Researcher: A tryptophan with tyrosines around it marks this site on MsrA, the peptide methionine sulfoxide reductase of Vesicomyosocius okutanii. The binder is an 84-residue minibinder.

Target sequence: MQTAYFSGGCFWCVEAIFQRIVGIIKLTSGYCNGNTSNPTYQDICLGVTGHAEVVKIEFDEFKISFKVLLDIFFEIHNPTTLNQQGNDRGTQYRSAIFYINNKQQLQAINMINLMSDNIVTQVTKLDCFYPAEDYHQNYFNNNLSKPYCQMLIRPKLDKYFSQ

Starting binder: MKKFKDLSPEGRLLVHEIFMANRGQMGSLIKKQYTKKGGDPYALVARLAKGDEDALEIFLELMMENVEDLSSDIADVVKKFFMQ

Here is the predicted structure of the unmutated complex.
Amino acid sequence: MQTAYFSGGCFWCVEAIFQRIVGIIKLTSGYCNGNTSNPTYQDICLGVTGHAEVVKIEFDEFKISFKVLLDIFFEIHNPTTLNQQGNDRGTQYRSAIFYINNKQQLQAINMINLMSDNIVTQVTKLDCFYPAEDYHQNYFNNNLSKPYCQMLIRPKLDKYFSQ
Amino acid sequence: MKKFKDLSPEGRLLVHEIFMANRGQMGSLIKKQYTKKGGDPYALVARLAKGDEDALEIFLELMMENVEDLSSDIADVVKKFFMQ
Repeated sequence: MQTAYFSGGCFWCVEAIFQRIVGIIKLTSGYCNGNTSNPTYQDICLGVTGHAEVVKIEFDEFKISFKVLLDIFFEIHNPTTLNQQGNDRGTQYRSAIFYINNKQQLQAINMINLMSDNIVTQVTKLDCFYPAEDYHQNYFNNNLSKPYCQMLIRPKLDKYFSQ
Repeated sequence: MKKFKDLSPEGRLLVHEIFMANRGQMGSLIKKQYTKKGGDPYALVARLAKGDEDALEIFLELMMENVEDLSSDIADVVKKFFMQ
């Protein structure tokens, strides 16, 4: 069992996609790599903590590789823009890979180097991971009928899995 | 343009879910646009997290007034569902 940490937009959406991939054992949404301990939702929302919104991915390395996880990560979010509005450089919204060993660092850097010059994804060592509130965990599966899941998450799942 | 109190229960929930799912984008919107109106963005975010209906009305108005500043997927939903 190995662990990866990715930040790439709404962690409800990132969680929903990865939890359907063979080889994924467990997913936990949370915050990491900021300047405060035990950040609250409001602190993160207002961009004062430096923490990224991150998904912790526990996976079976004999069923799925970290390189394949990177492929999925770059497919499911836009790694070339800092924000759709262009004026918010808040660290909580960044595209990032938080590595836990040198192999992950090198694999992430190598993949980015083979992509285009406009990739803005940060490759940074993981510091402390703080789980988000229980409300945020497994949101899609627990809330299938709710409008956000139907209107925003399901179309992304359908697009990804119907290719 | 629709008011929050006139939305279906599904529409009201969607407004809250948009906020809860897109904290960075919405926090930025609130800091920028609610401050221009003389409001306190910290207080608004705290009330939104609790599902306060008066706060959700303010948030819905901010999204509609600034829809072209939202990410394309959120902007499409706001236009289709709340602005017709």

Modeller: Every structure and effect on binding here is a computed prediction, presumably a reasonable guess, but never a measurement. Each variant is compared with the working design, the best one so far.

Researcher: Binder E17, in helix 1, lies against the target's P147 and Y148, hydrogen bonding to Y139 and the Y148 backbone. Is E17I a gain-of-affinity mutation?

Modeller: No, it sharply reduces predicted affinity, and no reliable bound arrangement emerges. Isoleucine's side chain cannot make those hydrogen bonds, which probably help position the helix.

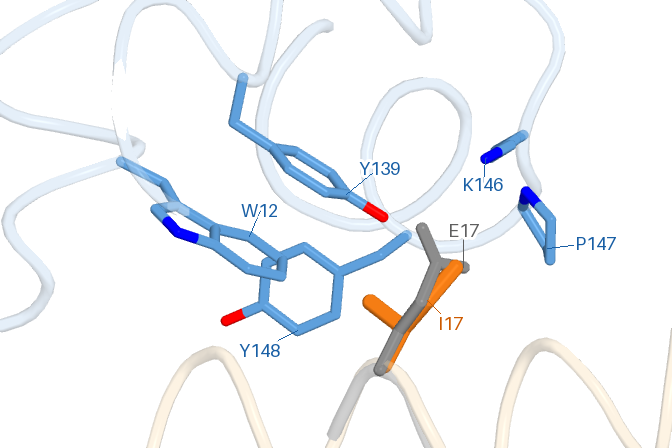
E17I overlaid on the earlier pose, with the old side chain gray, the new one orange and target residues, including Y139 and Y148, blue. Here and below, any dashes link polar atoms that lie close in one sampled model; the text goes by what most predictions agree on, which may be fewer bonds.

Researcher: Binder F19 touches target Y41 and C45, its backbone hydrogen bonding to Y41, while binder A49 has no steady contact. Do F19V and A49E together tend to improve or spoil binding?

Modeller: They tend to spoil predicted binding badly, leaving the binder's placement uncertain. Valine may be too short to replace the ring, but the two effects cannot be separated here.

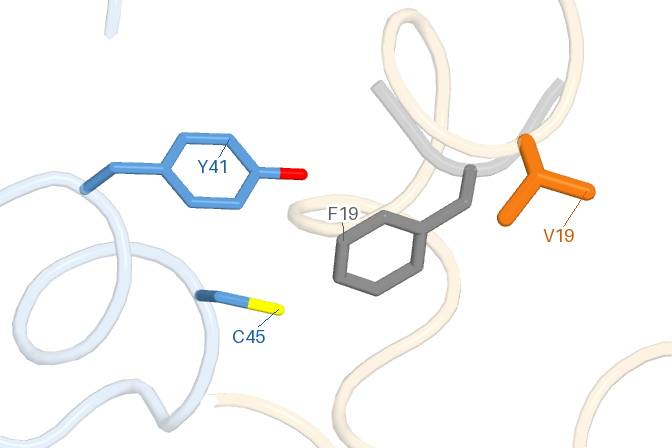
F19V superimposed on the earlier pose, beside target Y41 and C45.

Researcher: Binder G24, in helix 2, only grazes target E53, D88, Q92 and Y93. Is G24M expected to increase affinity?

Modeller: Yes, a large increase is expected, and this becomes the working design. Methionine rests against target Y31, I44 and E53, probably filling space that glycine leaves empty. Binder P41 and Y42 also gain contacts, while L14 and F19 lose some.

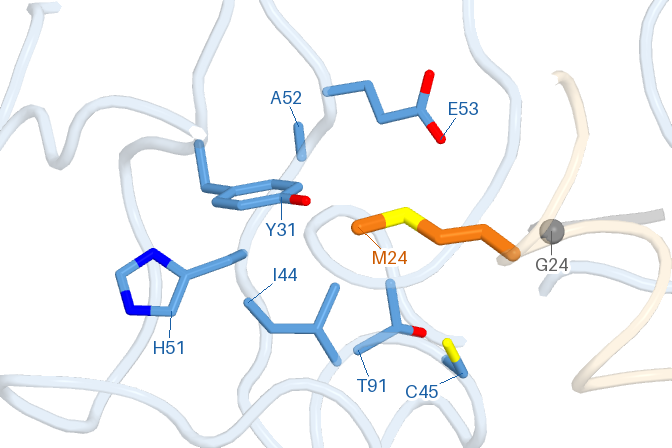
G24M among target residues including Y31, I44 and E53.

Researcher: With M24 in place, binder E17 still bonds to target Y139 and the Y148 backbone. Does E17I gain affinity in this setting?

Modeller: No, predicted affinity again falls steeply, with no dependable pose. The added packing in helix 2 apparently cannot compensate for losing those bonds.

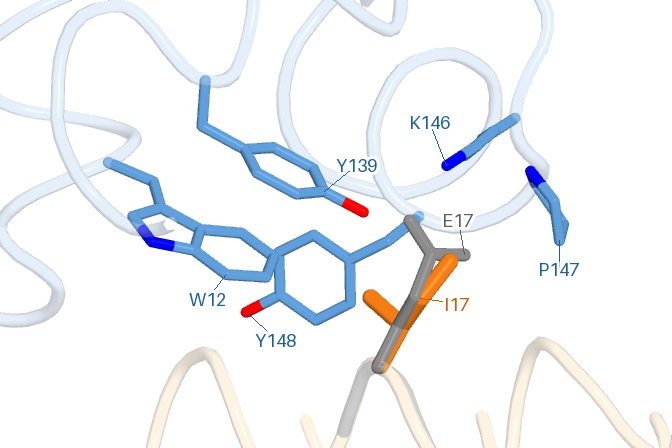
E17I laid over the earlier pose, near target Y139, P147 and Y148.

Researcher: Binder A21, at the end of helix 1, nestles against target W12 and Y148. Does A21P tend to help or harm binding?

Modeller: It is predicted to harm it severely, and the binder has no convincing placement. Proline lacks an amide hydrogen and restricts the backbone, so it may distort the helix where it meets these rings.

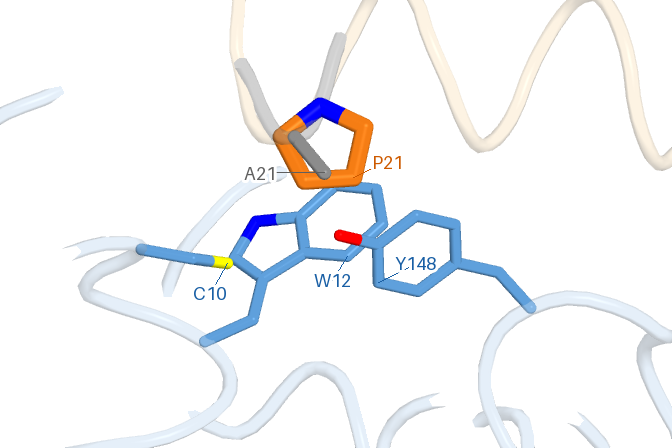
A21P overlaid on the earlier pose, with target C10, W12 and Y148.

Researcher: In helix 3, binder P41 and Y42 both touch target L46, and Y42 also meets target Q42 and hydrogen bonds to D43. Should P41Y with Y42H increase affinity?

Modeller: No, a large decrease is expected. Both new residues touch only target L46, and binder K31 loses its hydrogen bond to that residue's backbone. The missing polar contacts may explain the drop, though neither mutation can be blamed alone.

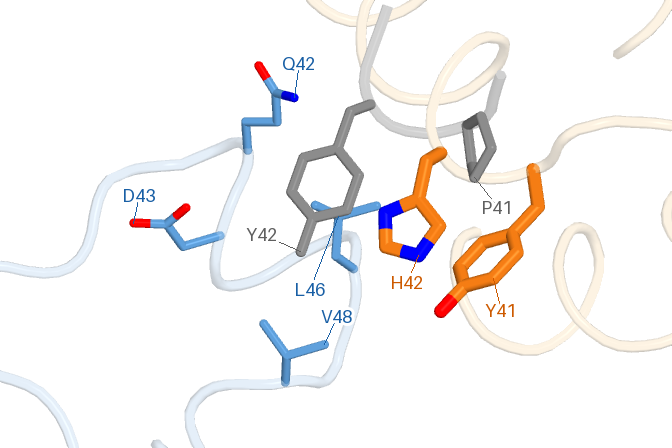
P41Y and Y42H beside target Q42, D43, L46 and V48.

Researcher: Binder R23 forms a salt bridge with target E53, hydrogen bonds to Y31 and touches F11, Y41, C45 and H136. Binder A21 meets target W12 and Y148. Is A21M with R23E a gain-of-affinity pair?

Modeller: No, it greatly reduces computed affinity, and no trustworthy complex results. Methionine could crowd the aromatic rings, glutamate could repel target E53, or both.

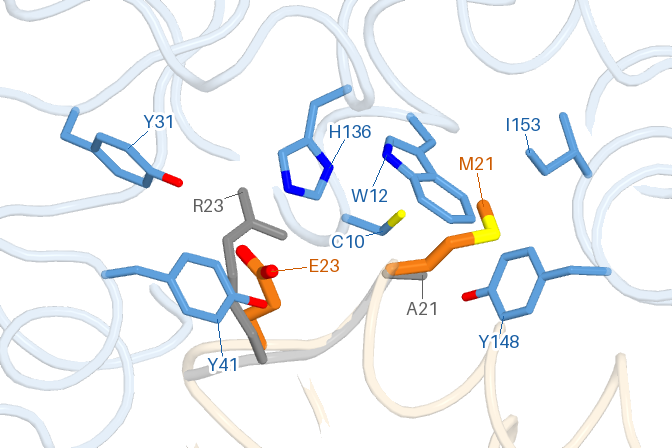
A21M and R23E superimposed on the earlier pose, near target W12, Y31, Y41 and Y148.

Researcher: Back at binder E17, with its bonds to target Y139 and Y148, does E17K tend to improve or spoil binding?

Modeller: It tends to spoil modelled binding badly, leaving the pose unresolved. Lysine is long and polar, but its charged amine cannot accept hydrogen bonds, which seems to be glutamate's job here.

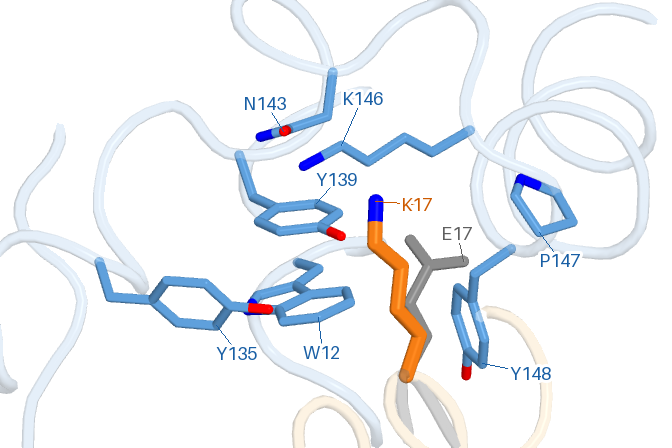
E17K laid over the earlier pose, with target Y139, K146 and Y148.

Researcher: Binder K31 touches target L46 and bonds to its backbone. Is K31M expected to raise affinity when paired with E17L, which replaces that same hydrogen-bonding glutamate?

Modeller: No, a steep decrease is expected, with no clear binding position. Both mutations remove side-chain hydrogen bonds. The other position 17 variants suggest E17L could suffice, so the effect of K31M is unknown.

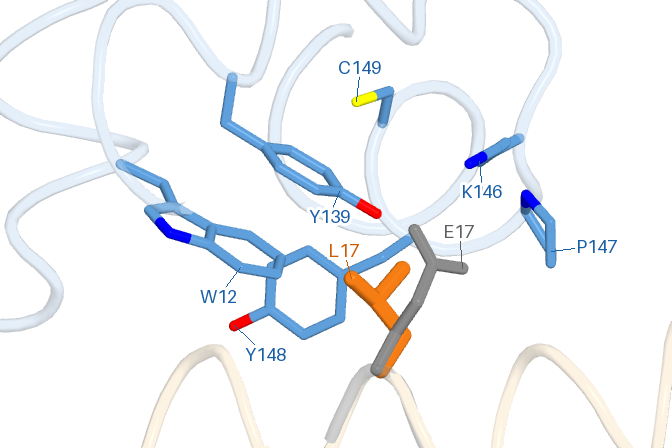
E17L overlaid on the earlier pose, near target W12, Y139 and Y148.

Researcher: Binder A46, in helix 3, sits against target Q42. Is A46L a gain-of-affinity mutation?

Modeller: No, predicted affinity is much lower. Leucine still touches Q42, but binder Y42 loses its hydrogen bond to target D43, and other packing contacts come and go. The extra bulk may nudge the helix out of position.

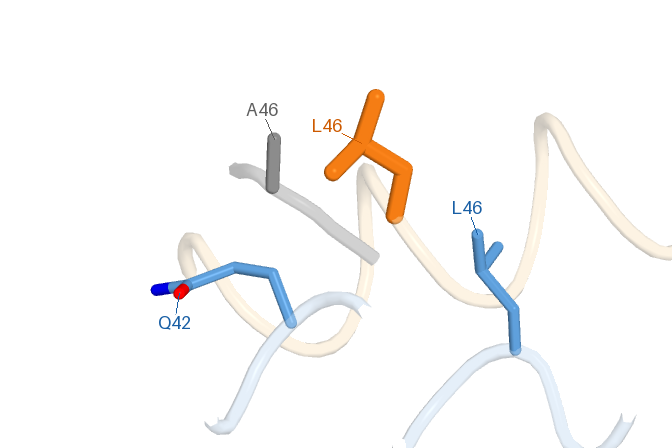
A46L beside target Q42 and L46.

Researcher: Binder M24 contacts target Y31, I44 and E53. Does M24E tend to strengthen or weaken binding?

Modeller: It is predicted to weaken it greatly, and the binder cannot be placed reliably. A carboxylate probably gives up methionine's nonpolar packing while bringing negative charge close to target E53.

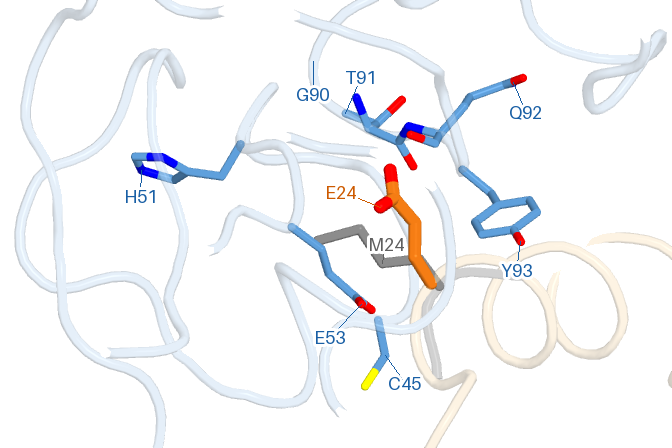
M24E superimposed on the earlier pose, near target H51, E53 and Q92.

Researcher: Binder R23, at the start of helix 2, has that salt bridge to target E53 and hydrogen bond to Y31. Is R23P expected to increase affinity?

Modeller: Yes, an increase is expected, and R23P joins G24M in the working design. Proline gives up both bonds and fits against target Y41, I44, C45 and E53, while the backbone of binder F19 regains its bond to Y41. A helix's first turn accommodates proline well, so it may steady the backbone while supplying compact packing.

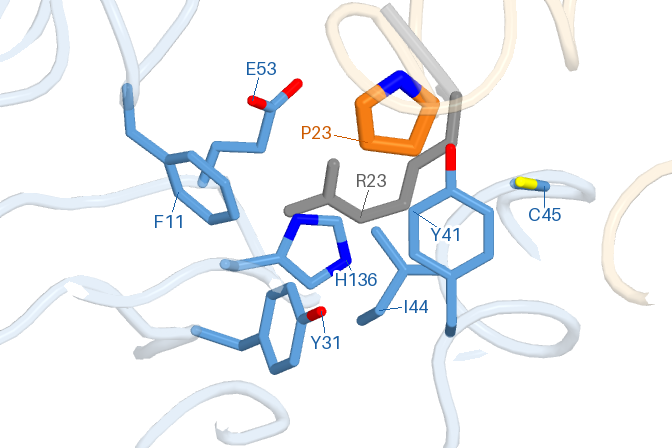
R23P among target residues including Y41, I44, C45 and E53.

Researcher: Binder D73, in helix 5, touches target L152 and forms a salt bridge with K156. Does D73V bring a gain in affinity?

Modeller: No, computed affinity drops sharply, without a credible pose. Valine cannot pair with the lysine, which suggests that this salt bridge helps secure helix 5 on the target.

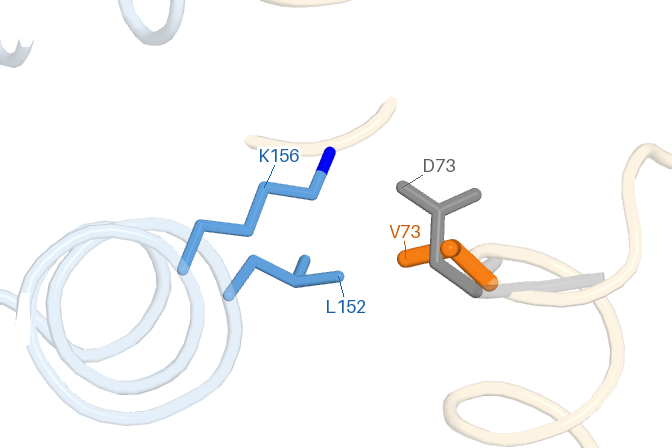
D73V laid over the earlier pose, with target L152 and K156.

Researcher: Binder L70 sits in a loop and makes no consistent target contact. Does L70H tend to improve or spoil binding?

Modeller: It tends to spoil predicted binding severely. Histidine has no steady contact either, yet binder P23, M24 and V45 each lose some packing. Local contacts do not explain this; perhaps leucine supports the binder's own fold.

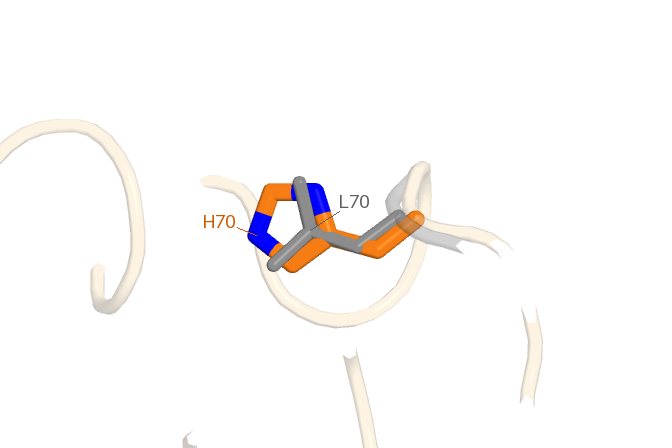
L70H with the old binder laid onto the new pose, and no target residue close enough to draw.

Researcher: In the working design, binder E10 in helix 1 touches target P147, and binder A49 in helix 3 touches target Q42. Should E10D with A49E increase affinity?

Modeller: Yes, an increase is expected, and both are carried forward. D10 only brushes P147, while E49 lies against target Y41, despite the like charge of target E133 nearby. The contacts offer no clear explanation, and neither mutation earns the credit alone. A49E is at least tolerable here, which casts suspicion on F19V in the earlier pair.

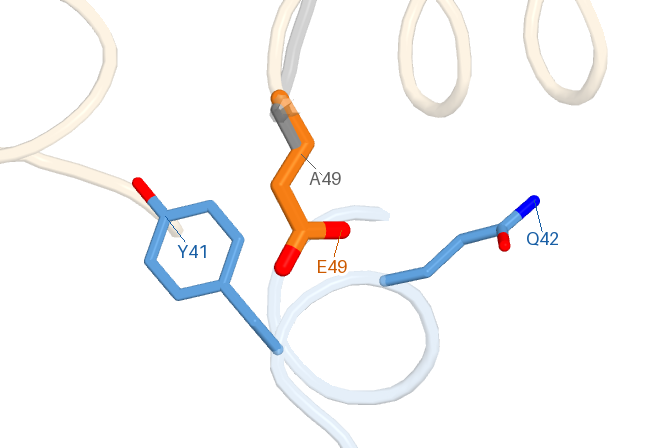
A49E beside target Y41 and Q42.

Researcher: Binder M20, in helix 1, touches target W12, Y41, Y135 and H136, and binder F81, in helix 5, touches target M151. Is M20L with F81V a gain-of-affinity pair?

Modeller: No, predicted affinity is about the same, so neither is kept. Leucine retains those contacts except H136, along with a backbone bond to Y41, and valine still reaches M151. Both positions may accept other nonpolar shapes, although opposing effects could cancel.

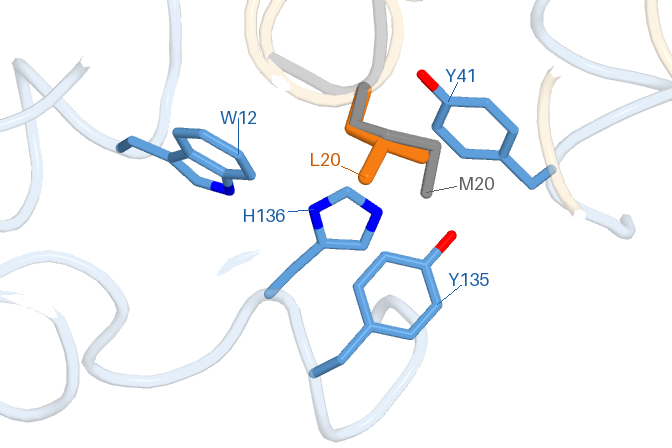
M20L with target W12, Y41, Y135 and H136.

Researcher: Binder V77, also in helix 5, rests on target L152. Does V77I tend to help or harm binding?

Modeller: It seems to do neither in the predictions, and valine stays. Isoleucine meets the same leucine, so its extra carbon apparently adds little.

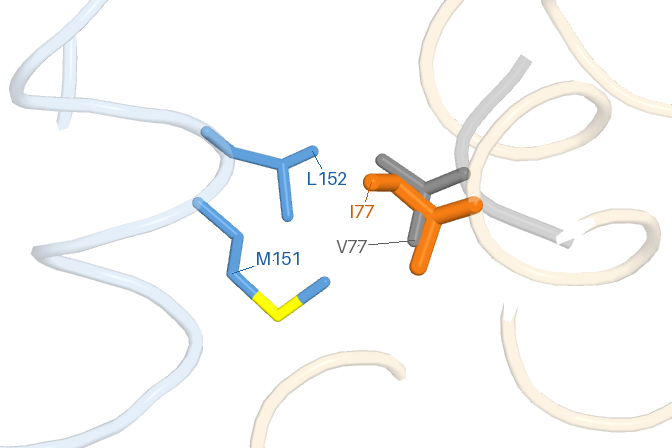
V77I beside target M151 and L152.

Researcher: Binder M24 now lies against target A52 and E53, with a backbone hydrogen bond to E53. Is M24W expected to increase affinity?

Modeller: No, a decrease is expected. Tryptophan loses those contacts and leans on target R94 instead. Its rigid ring is probably too bulky for the space that flexible methionine occupies.

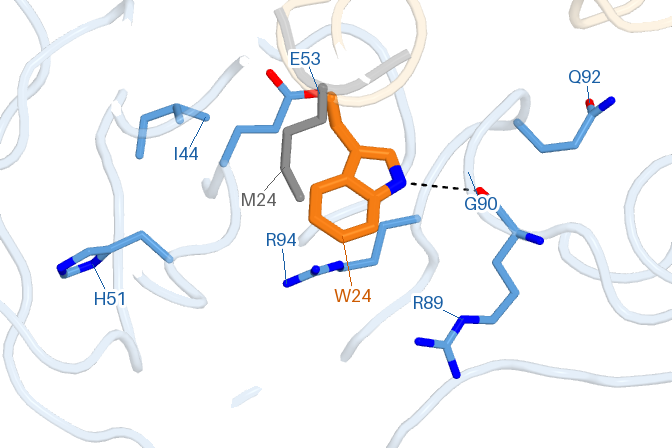
M24W among target residues including I44, E53 and R94.

Researcher: Which design comes out best overall?

Modeller: The one carrying E10D, R23P, G24M and A49E. Its predicted binding is far better than that of the starting binder, and its interface is modelled with confidence.

Final binder: MKKFKDLSPDGRLLVHEIFMANPMQMGSLIKKQYTKKGGDPYALVARLEKGDEDALEIFLELMMENVEDLSSDIADVVKKFFMQ

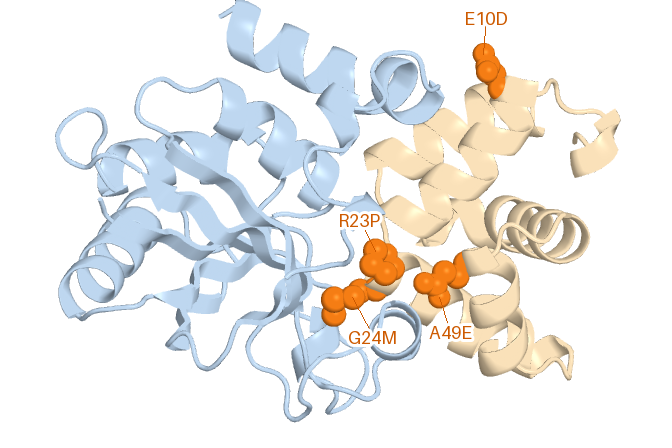
The whole final complex, with the target pale blue, the binder pale orange and side chains that differ from the start as orange spheres.

Researcher: What does this target want from a binder?

Modeller: The predictions favor an interface built around helix 1 and the start of helix 2. They prefer glutamate at binder position 17, bonding to target Y139 and the Y148 backbone. Beside it, binder F19, a nonpolar residue at 20 and a small alanine at 21 cover the target's aromatic patch of W12, Y41 and Y148. Compact proline suits binder position 23, and flexible, nonpolar methionine at 24 gives the largest predicted gain.

Around that center, they favor binder D73 paired with target K156, nonpolar side chains at 77 and 81 facing target L152 and M151, and keeping binder K31, P41 and Y42 near target L46. Binder D10 and E49 are supported only as a pair.

On the binder, they argue against nonpolar or positive side chains at 17, proline at 21, an acid or a bulky ring at 24, added bulk at 46 and loss of the charge at 73. They also favor leaving L70 in place, even though it has no steady contact with the target.